Side-chain recognition between a minibinder and a CENP-V/GFA protein

The starting design is a helical minibinder of 68 residues that lies against a CENP-V/GFA domain-containing protein from Salinisphaera. Its third helix makes most of the contacts, with support from the second and a light touch from the first. All structures and binding outcomes here come from computation, not experiment.

The target, possibly one domain of a larger protein: MTHTGGCACGGVRFVVHGALAPVIACHCESCRRWSGYYWAAMEIPRERFEWTALATLAGWSSSPGVMRRFCRVCGASLCFDEAGADHIEIAPGAFDALTGQATIGHIYCAEAGDYYQLDAATPCYPYDEPPGGVPGG

The starting binder: NPLTKEELEEFYINKVRAVMELLIEGKLTEDEAYARFLEIKAEAAAAGLNPLFLHNAFRKGIRRYYAQ

Backbone model:
């Protein structure tokens, strides 16, 4: 099975092969400044991810070895792409169809913004997820 | 020669890494490591950097701590 997605203007497109993953939301300052809120992602193995249009793909090196990739025309945030990692973190809002996934955890809640409230039933970890917790980026 | 931006960034990244090694060795709690991380961010800001690049080093250290 395949799942297609891209930015808002069509200049960047991608496909994911196989199953999607649950969503983790990150509240660290870097994620909040980049997204304007908090930033959520699915972790997808690199071998299942493929760019299918790159015309407007841009990147910002947010730290050594890390690219935050976005569309330079419409501004859509698309992924967190760390060199050497076996996975890529993809914005769930970039998918064309319903994903069938939910946000199942929040990380770096010690740095959460004051402008939102979170569902009390969803785990909110002060830093990264602890052992046995939900995988996150 | 003055340090390049990249060299100065690496200096502060290595300071965060050193804190994370103390966490991994059990010499700091997570909250103590986070407090030290905030101090390093403030030092980097005072040196003229935007310190957001340091978050990934902290994140990777926490992941290593949880993986052991």
């Amino acid at each position: 099975m395949t799942h297609t997605g891209g930015c808002a203007c069509g200049g960047v497109r991608f496909v994911v092969h196989g199953a999607l993953a649950p969503v983790i939301a990150c509240h660290c300052e870097s994620c909040r400044r980049w997204s304007g809120y908090y930033w959520a992602a699915m972790e997808i193995p690199r071998e299942r991810f493929e760019w299918t249009a790159l015309a407007t793909l841009a990147g910002w090196s947010s730290s050594p070895g890390v690219m935050r990739r976005f569309c330079r025309v419409c501004g859509a945030s698309l992924c967190f792409d760390e060199a050497g990692a076996d996975h890529i973190e993809i914005a769930p809002g970039a998918f064309d169809a319903l994903t069938g996934q939910a946000t199942i955890g929040h990380i770096y809640c010690a740095e959460a913004g004051d402008y939102y409230q979170l569902d009390a039933a969803t785990p909110c970890y002060p830093y990264d997820e602890p052992p046995g917790g939900v995988p996150g980026g | 020669n003055p340090l390049t931006k990249e060299e100065l960034e690496e200096f502060y990244i290595n300071k965060v890494r050193a804190v994370m090694e103390l966490l991994i060795e059990g010499k700091l709690t997570e909250d103590e490591a986070y407090a030290r991380f905030l101090e390093i961010k403030a030092e980097a800001a005072a040196a003229g950097l935007n310190p957001l690049f340091l978050h990934n080093a902290f994140r990777k250290g926490i992941r290593r701590y949880y993986a052991q």

The binder's third helix runs from a short target helix bearing Glu29, Ser30 and Arg33, past the target's Ser63 and Glu82, to target loops carrying Tyr108, Glu111, Tyr127 and Asp128. Each variant alters the binder and is compared with the baseline, the best design up to that point.

The first variant is p.Thr4Ser/p.Tyr66Arg. Binder Thr4 lies in a loop with no lasting target contact, while Tyr66, on the third helix, covers the target from Asp128 to Pro131. Predicted binding is reduced, and the pair is dropped. Ser4 stays clear of the target, and Arg66 hydrogen-bonds to the backbone of target Asp128 and Glu129 but leaves the prolines. Losing a ring against proline may be the cost, though neither change is tested alone.

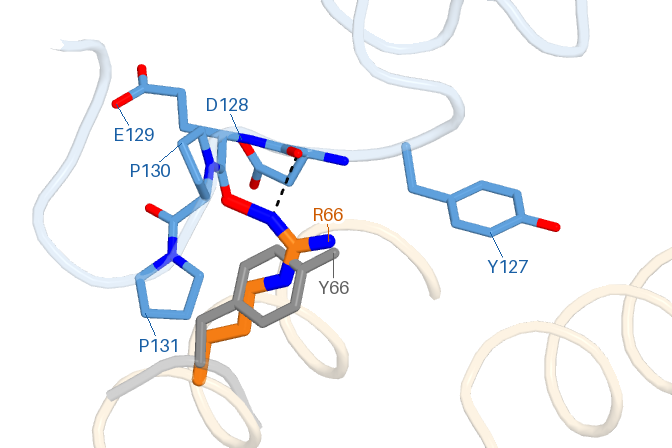
The p.Tyr66Arg change beside target Tyr127 to Pro131, with the old side chain gray, the new one orange and target residues blue. Here and below, any dashes link polar atoms that lie close in one sampled model; some don't hold up in repeat predictions, and the text doesn't count them.

In p.Phe58Tyr, a hydroxyl is added to a third-helix ring that rests against target Tyr108 and Tyr127. The result is a large predicted loss, and Phe58 stays. The variant cannot be placed on the target with confidence, so its contacts are unknown. The site may have little room for extra bulk or polarity.

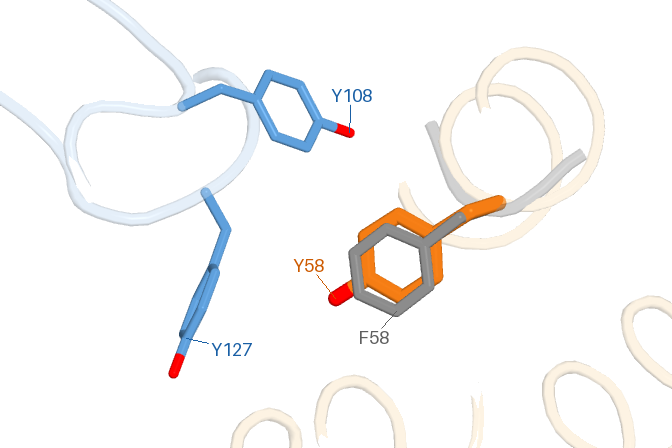
The p.Phe58Tyr change with target Tyr108 and Tyr127.

The variant p.Lys60Asp/p.Tyr66Arg replaces a third-helix lysine that forms a salt bridge with target Glu82, along with the tyrosine covering target Asp128 to Pro131. Predicted affinity falls, so neither change is kept. Asp60 puts a negative charge near the target's Glu82, and Arg66 again trades ring contacts for backbone hydrogen bonds. Either could contribute.

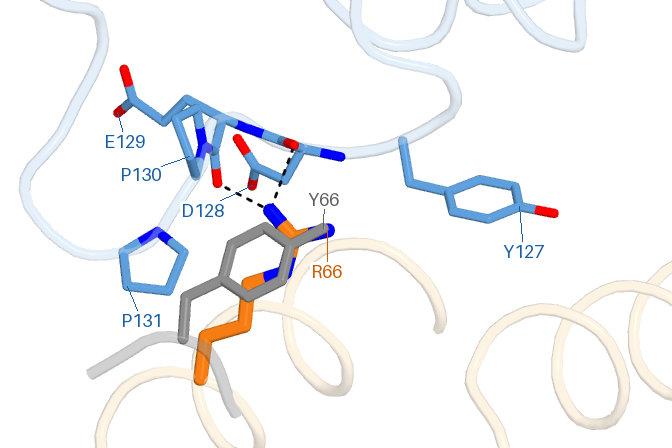
The p.Tyr66Arg change near target Asp128, Glu129, Pro130 and Pro131.

With p.Asn56Gln, a third-helix amide that hydrogen-bonds to target Glu82 grows longer. Predicted binding is essentially unchanged, and the baseline stands. Gln56 keeps the bond and reaches target Ser63 and Val66. Meanwhile binder Arg59 switches its salt bridge from target Glu82 to Asp128, and binder Phe58 leaves target Tyr127. The gains and losses may cancel.

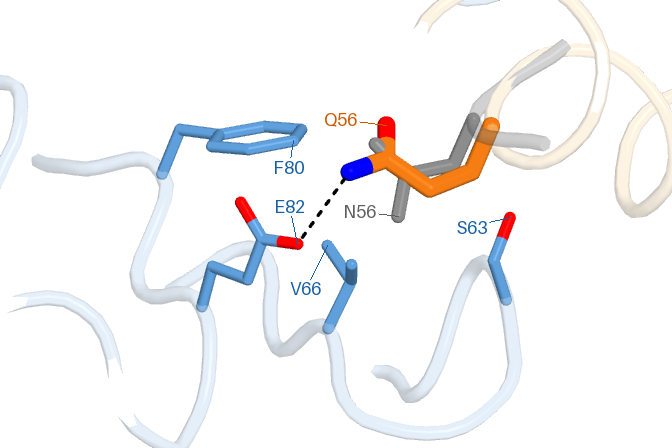
The p.Asn56Gln change among target Ser63, Val66, Phe80 and Glu82.

The pair p.Tyr34His/p.Ile62Met involves two helices. On the second, Tyr34 touches target Glu111 and Tyr127 and hydrogen-bonds to the glutamate; on the third, Ile62 leans on target Asp128. Predicted binding is improved, and this becomes the baseline. His34 preserves the tyrosine's interactions with a smaller ring, while Met62 meets target Tyr127, which binder Phe58 now leaves. Farther off, binder Phe53 gains a backbone hydrogen bond to target Ser63. Flexible methionine often suits an aromatic partner, but the credit cannot be divided between the changes.

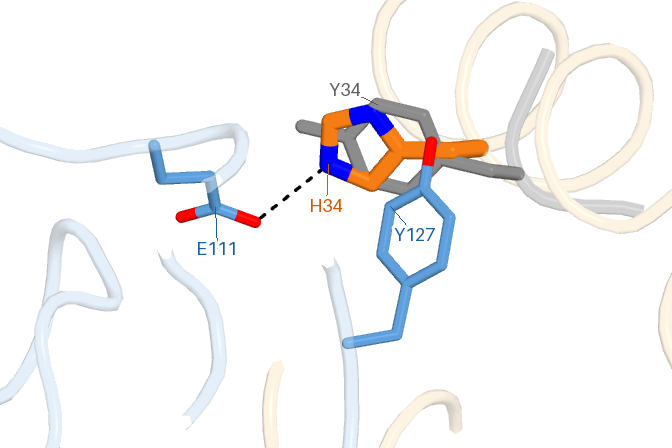
The p.Tyr34His change beside target Glu111 and Tyr127.

Next, p.Leu52Thr alters a third-helix leucine nestled against the target helix at Glu29 and Arg33. Predicted affinity falls sharply, and the leucine is retained. Thr52 touches target Trp60 instead. A short, partly polar side chain probably cannot cover the hydrocarbon stems of those charged residues.

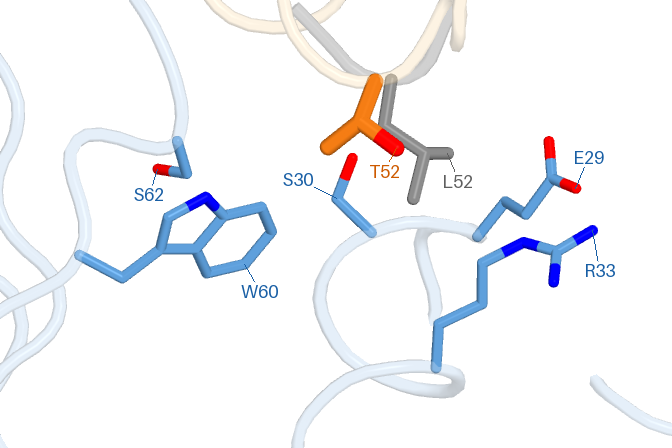
The p.Leu52Thr change with target Glu29, Ser30, Arg33 and Trp60.

The change p.Asp31Met removes a second-helix carboxylate that hydrogen-bonds to target Tyr127. Predicted binding holds about level, and the change is not adopted. Met31 only grazes the tyrosine, suggesting that the original bond contributes little, as is common where water competes for both partners.

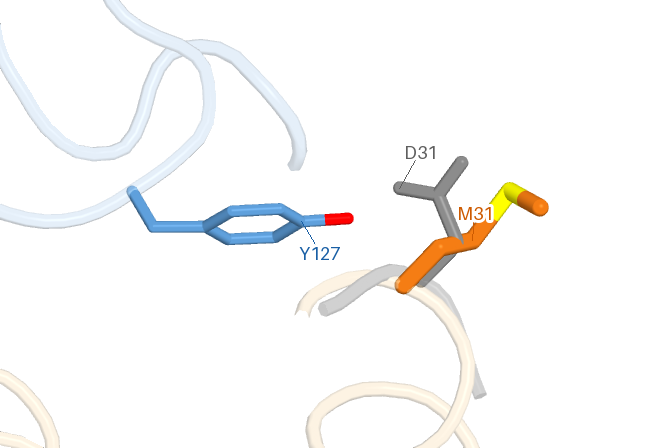
The p.Asp31Met change next to target Tyr127.

In p.Asp31Tyr/p.Phe37Trp, the same aspartate is replaced together with its second-helix neighbor Phe37, which just brushes target Glu111. A predicted loss follows, and the pair is discarded. Tyr31 makes only faint contact with target Tyr127, as does Trp37 with target Glu111. The larger rings add little to the interface, but the contacts do not clearly explain the loss.

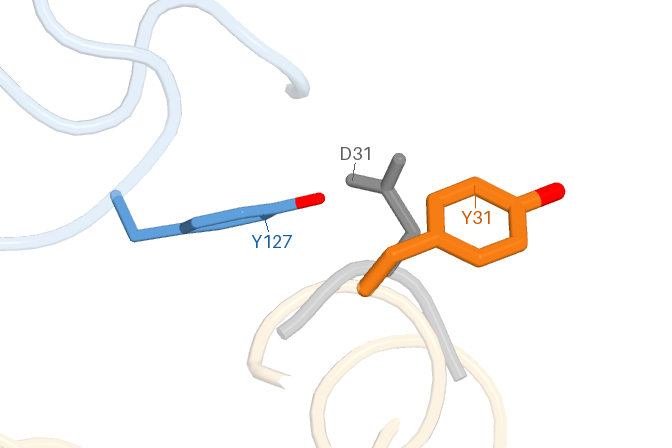
The p.Asp31Tyr change next to target Tyr127.

The variant p.Arg63Tyr exchanges a third-helix arginine that lies along target Asp128 and forms a salt bridge with it. This is predicted to diminish binding, so Arg63 remains. Tyr63 scarcely reaches the aspartate, and a neutral ring is probably a poor substitute for a positive charge beside this acidic loop.

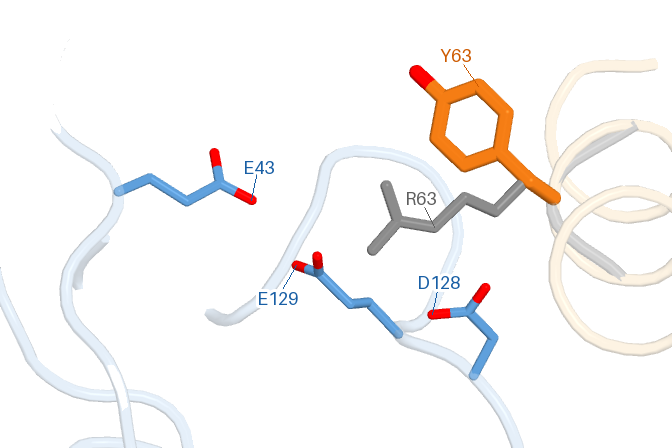
The p.Arg63Tyr change with target Glu43, Asp128 and Glu129.

With p.Phe37Met/p.Leu52Ala, the binder gives up the ring skimming target Glu111 and the leucine against the target helix. Predicted binding is greatly reduced, and both are restored. Met37 remains marginal, Ala52 only brushes target Ser30, and binder His55 slips from target Glu29 and Ser30 toward Cys28 and Tyr108. The threonine result makes the missing leucine the likelier cause, although alanine is not tested alone.

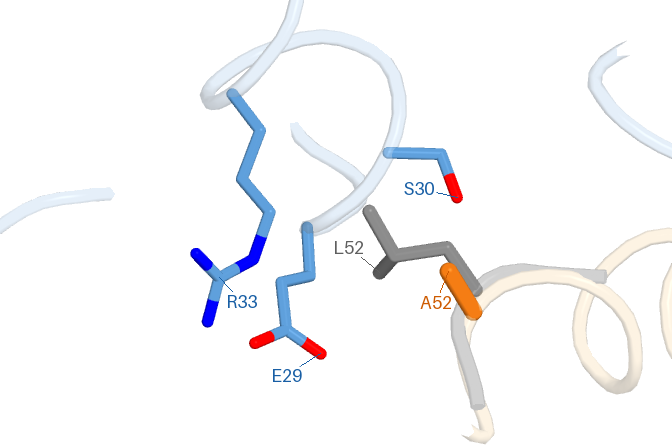
The p.Leu52Ala change facing target Glu29, Ser30 and Arg33.

The change p.Lys60Arg swaps one positive side chain for another at the salt bridge with target Glu82. Predicted affinity hardly moves, and the baseline keeps its lysine. Arg60 forms the same bridge, so either cation appears to serve.

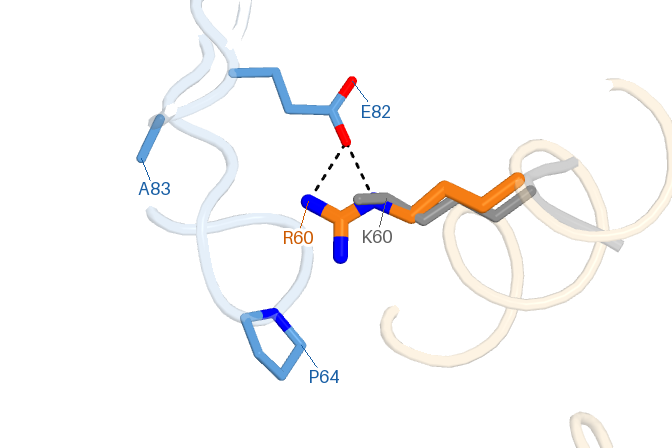
The p.Lys60Arg change near target Pro64, Glu82 and Ala83.

In p.His55Asp, the residue replaced is a third-helix histidine now resting against target Glu29 and Ser30. The outcome is a predicted gain, and Asp55 joins the baseline. It sits against target Ser30 and hydrogen-bonds to both its side chain and its backbone. Backbone amides near the start of a helix are good partners for a short carboxylate, which probably outweighs the nearby negative charge of target Glu29.

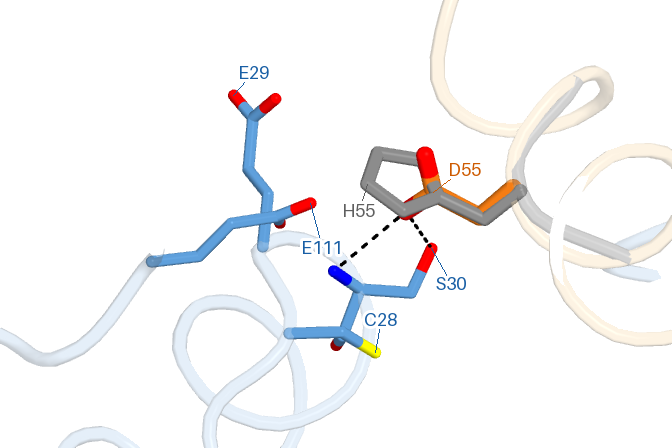
The p.His55Asp change among target Cys28, Glu29, Ser30 and Glu111.

The variant p.Asp55Leu replaces that aspartate, bonded to target Ser30, with a hydrocarbon of similar shape. Predicted affinity drops steeply, and the aspartate stays. Leu55 touches target Cys28 but cannot accept hydrogen bonds. Taken with histidine, this suggests that the position rewards well-placed polar atoms more than simple contact.

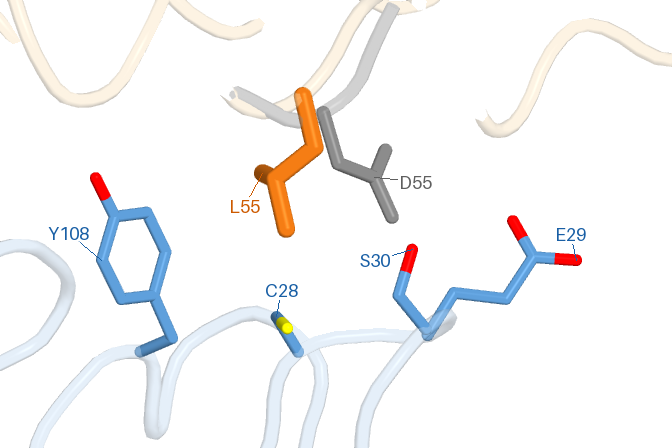
The p.Asp55Leu change with target Cys28, Glu29, Ser30 and Tyr108.

With p.Leu52Glu, a charge replaces the leucine lying against target Glu29 and Arg33. Predicted binding is reduced, and the variant is set aside. Glu52 forms no salt bridge with the arginine; it hydrogen-bonds to target Ser30 and touches target Trp60 and Ser62. Binder Asp55 loses its hold on Ser30, so the new bond seems to displace better ones while the leucine's nonpolar cover is lost.

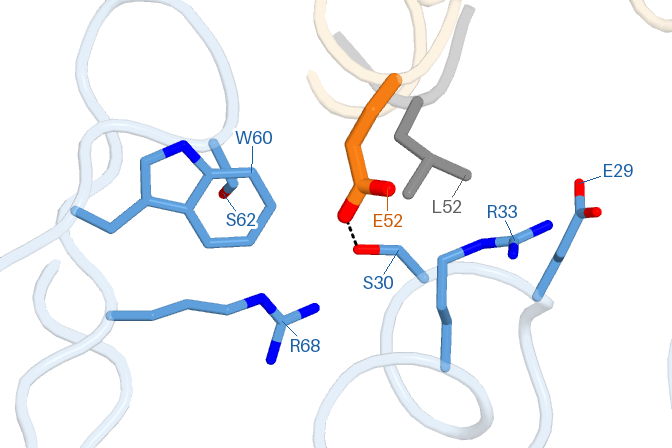
The p.Leu52Glu change amid target Glu29, Ser30, Arg33, Trp60 and Ser62.

The pair p.Asn56Met/p.Lys60Arg alters two binder residues that engage target Glu82: the asparagine, which hydrogen-bonds to it and now also touches target Ser63 and Val66, and the lysine of the salt bridge. Together they are predicted to boost binding, and both are carried forward. Met56 gives up the hydrogen bond but adds contact with target Phe80. Arg60 keeps the bridge and bonds to the backbone of target Pro64, while binder Phe58 regains target Tyr127. Since arginine alone was neutral on an earlier baseline, methionine's fit to a nonpolar patch is a plausible cause, but the two may cooperate.

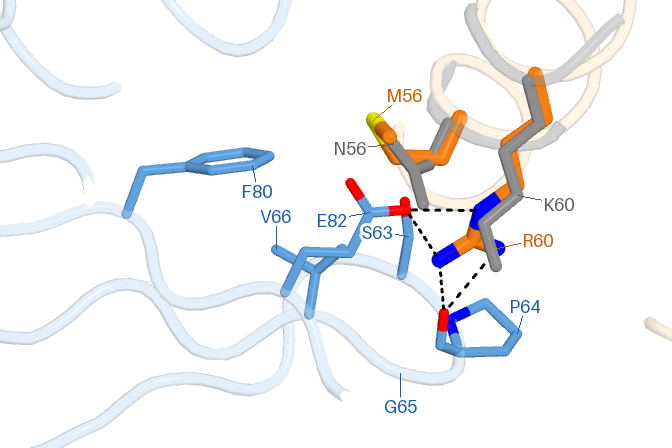
The p.Asn56Met/p.Lys60Arg changes with target Ser63, Pro64, Val66, Phe80 and Glu82.

The change p.Leu52Tyr puts a ring where leucine meets target Glu29 and Arg33. Predicted affinity falls, leaving the baseline as it is. Tyr52 keeps both contacts and even hydrogen-bonds to the arginine, so the contacts alone do not explain the result. Leucine's compact, wholly nonpolar shape may simply fit better.

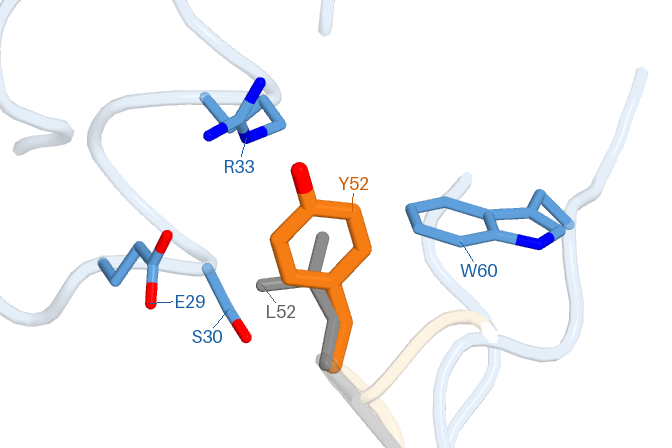
The p.Leu52Tyr change beside target Glu29, Ser30, Arg33 and Trp60.

In p.Phe58Trp, the ring against target Tyr108 and Tyr127 is enlarged. This brings a predicted loss, and phenylalanine is kept. Trp58 touches both tyrosines, but binder Arg63 loses its salt bridge to target Asp128, and binder Tyr66 parts from target Pro131. Like tyrosine, tryptophan adds bulk and a polar group, which may unsettle this end of the helix.

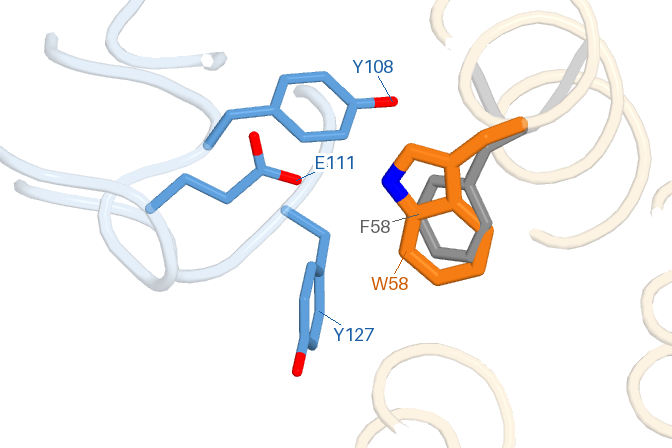
The p.Phe58Trp change among target Tyr108, Glu111 and Tyr127.

The best design overall carries p.Tyr34His/p.His55Asp/p.Asn56Met/p.Lys60Arg/p.Ile62Met. Its predicted binding is greatly improved over the start, and its interface is modelled with confidence.

Its sequence: NPLTKEELEEFYINKVRAVMELLIEGKLTEDEAHARFLEIKAEAAAAGLNPLFLDMAFRRGMRRYYAQ

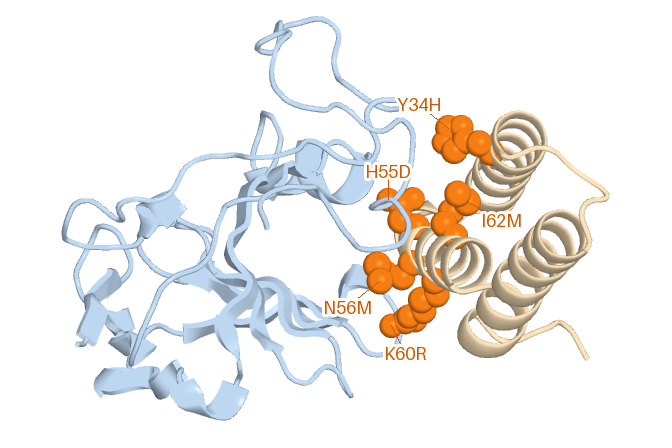
The final complex, with the target pale blue, the binder pale orange and the side chains that differ from the start as orange spheres.

Against this target, the predictions favor a binder anchored by its third helix. At one end they want leucine at position 52, against target Glu29 and Arg33, and aspartate at 55, accepting hydrogen bonds from target Ser30. Position 58 wants phenylalanine against target Tyr108 and Tyr127. Positive side chains are favored at 60 and 63, facing target Glu82 and Asp128. On the evidence of paired changes, methionine suits 56, by target Val66 and Phe80, and 62, by target Tyr127; histidine suits 34, by target Glu111; and tyrosine is worth keeping at 66, along the proline-bearing loop. Position 31 seems more forgiving.

The predictions argue against shorter, charged or aromatic side chains at 52, a nonpolar one at 55, and larger or more polar rings at 58. They also disfavor losing the charge at 63 and, less certainly, placing an acid at 60.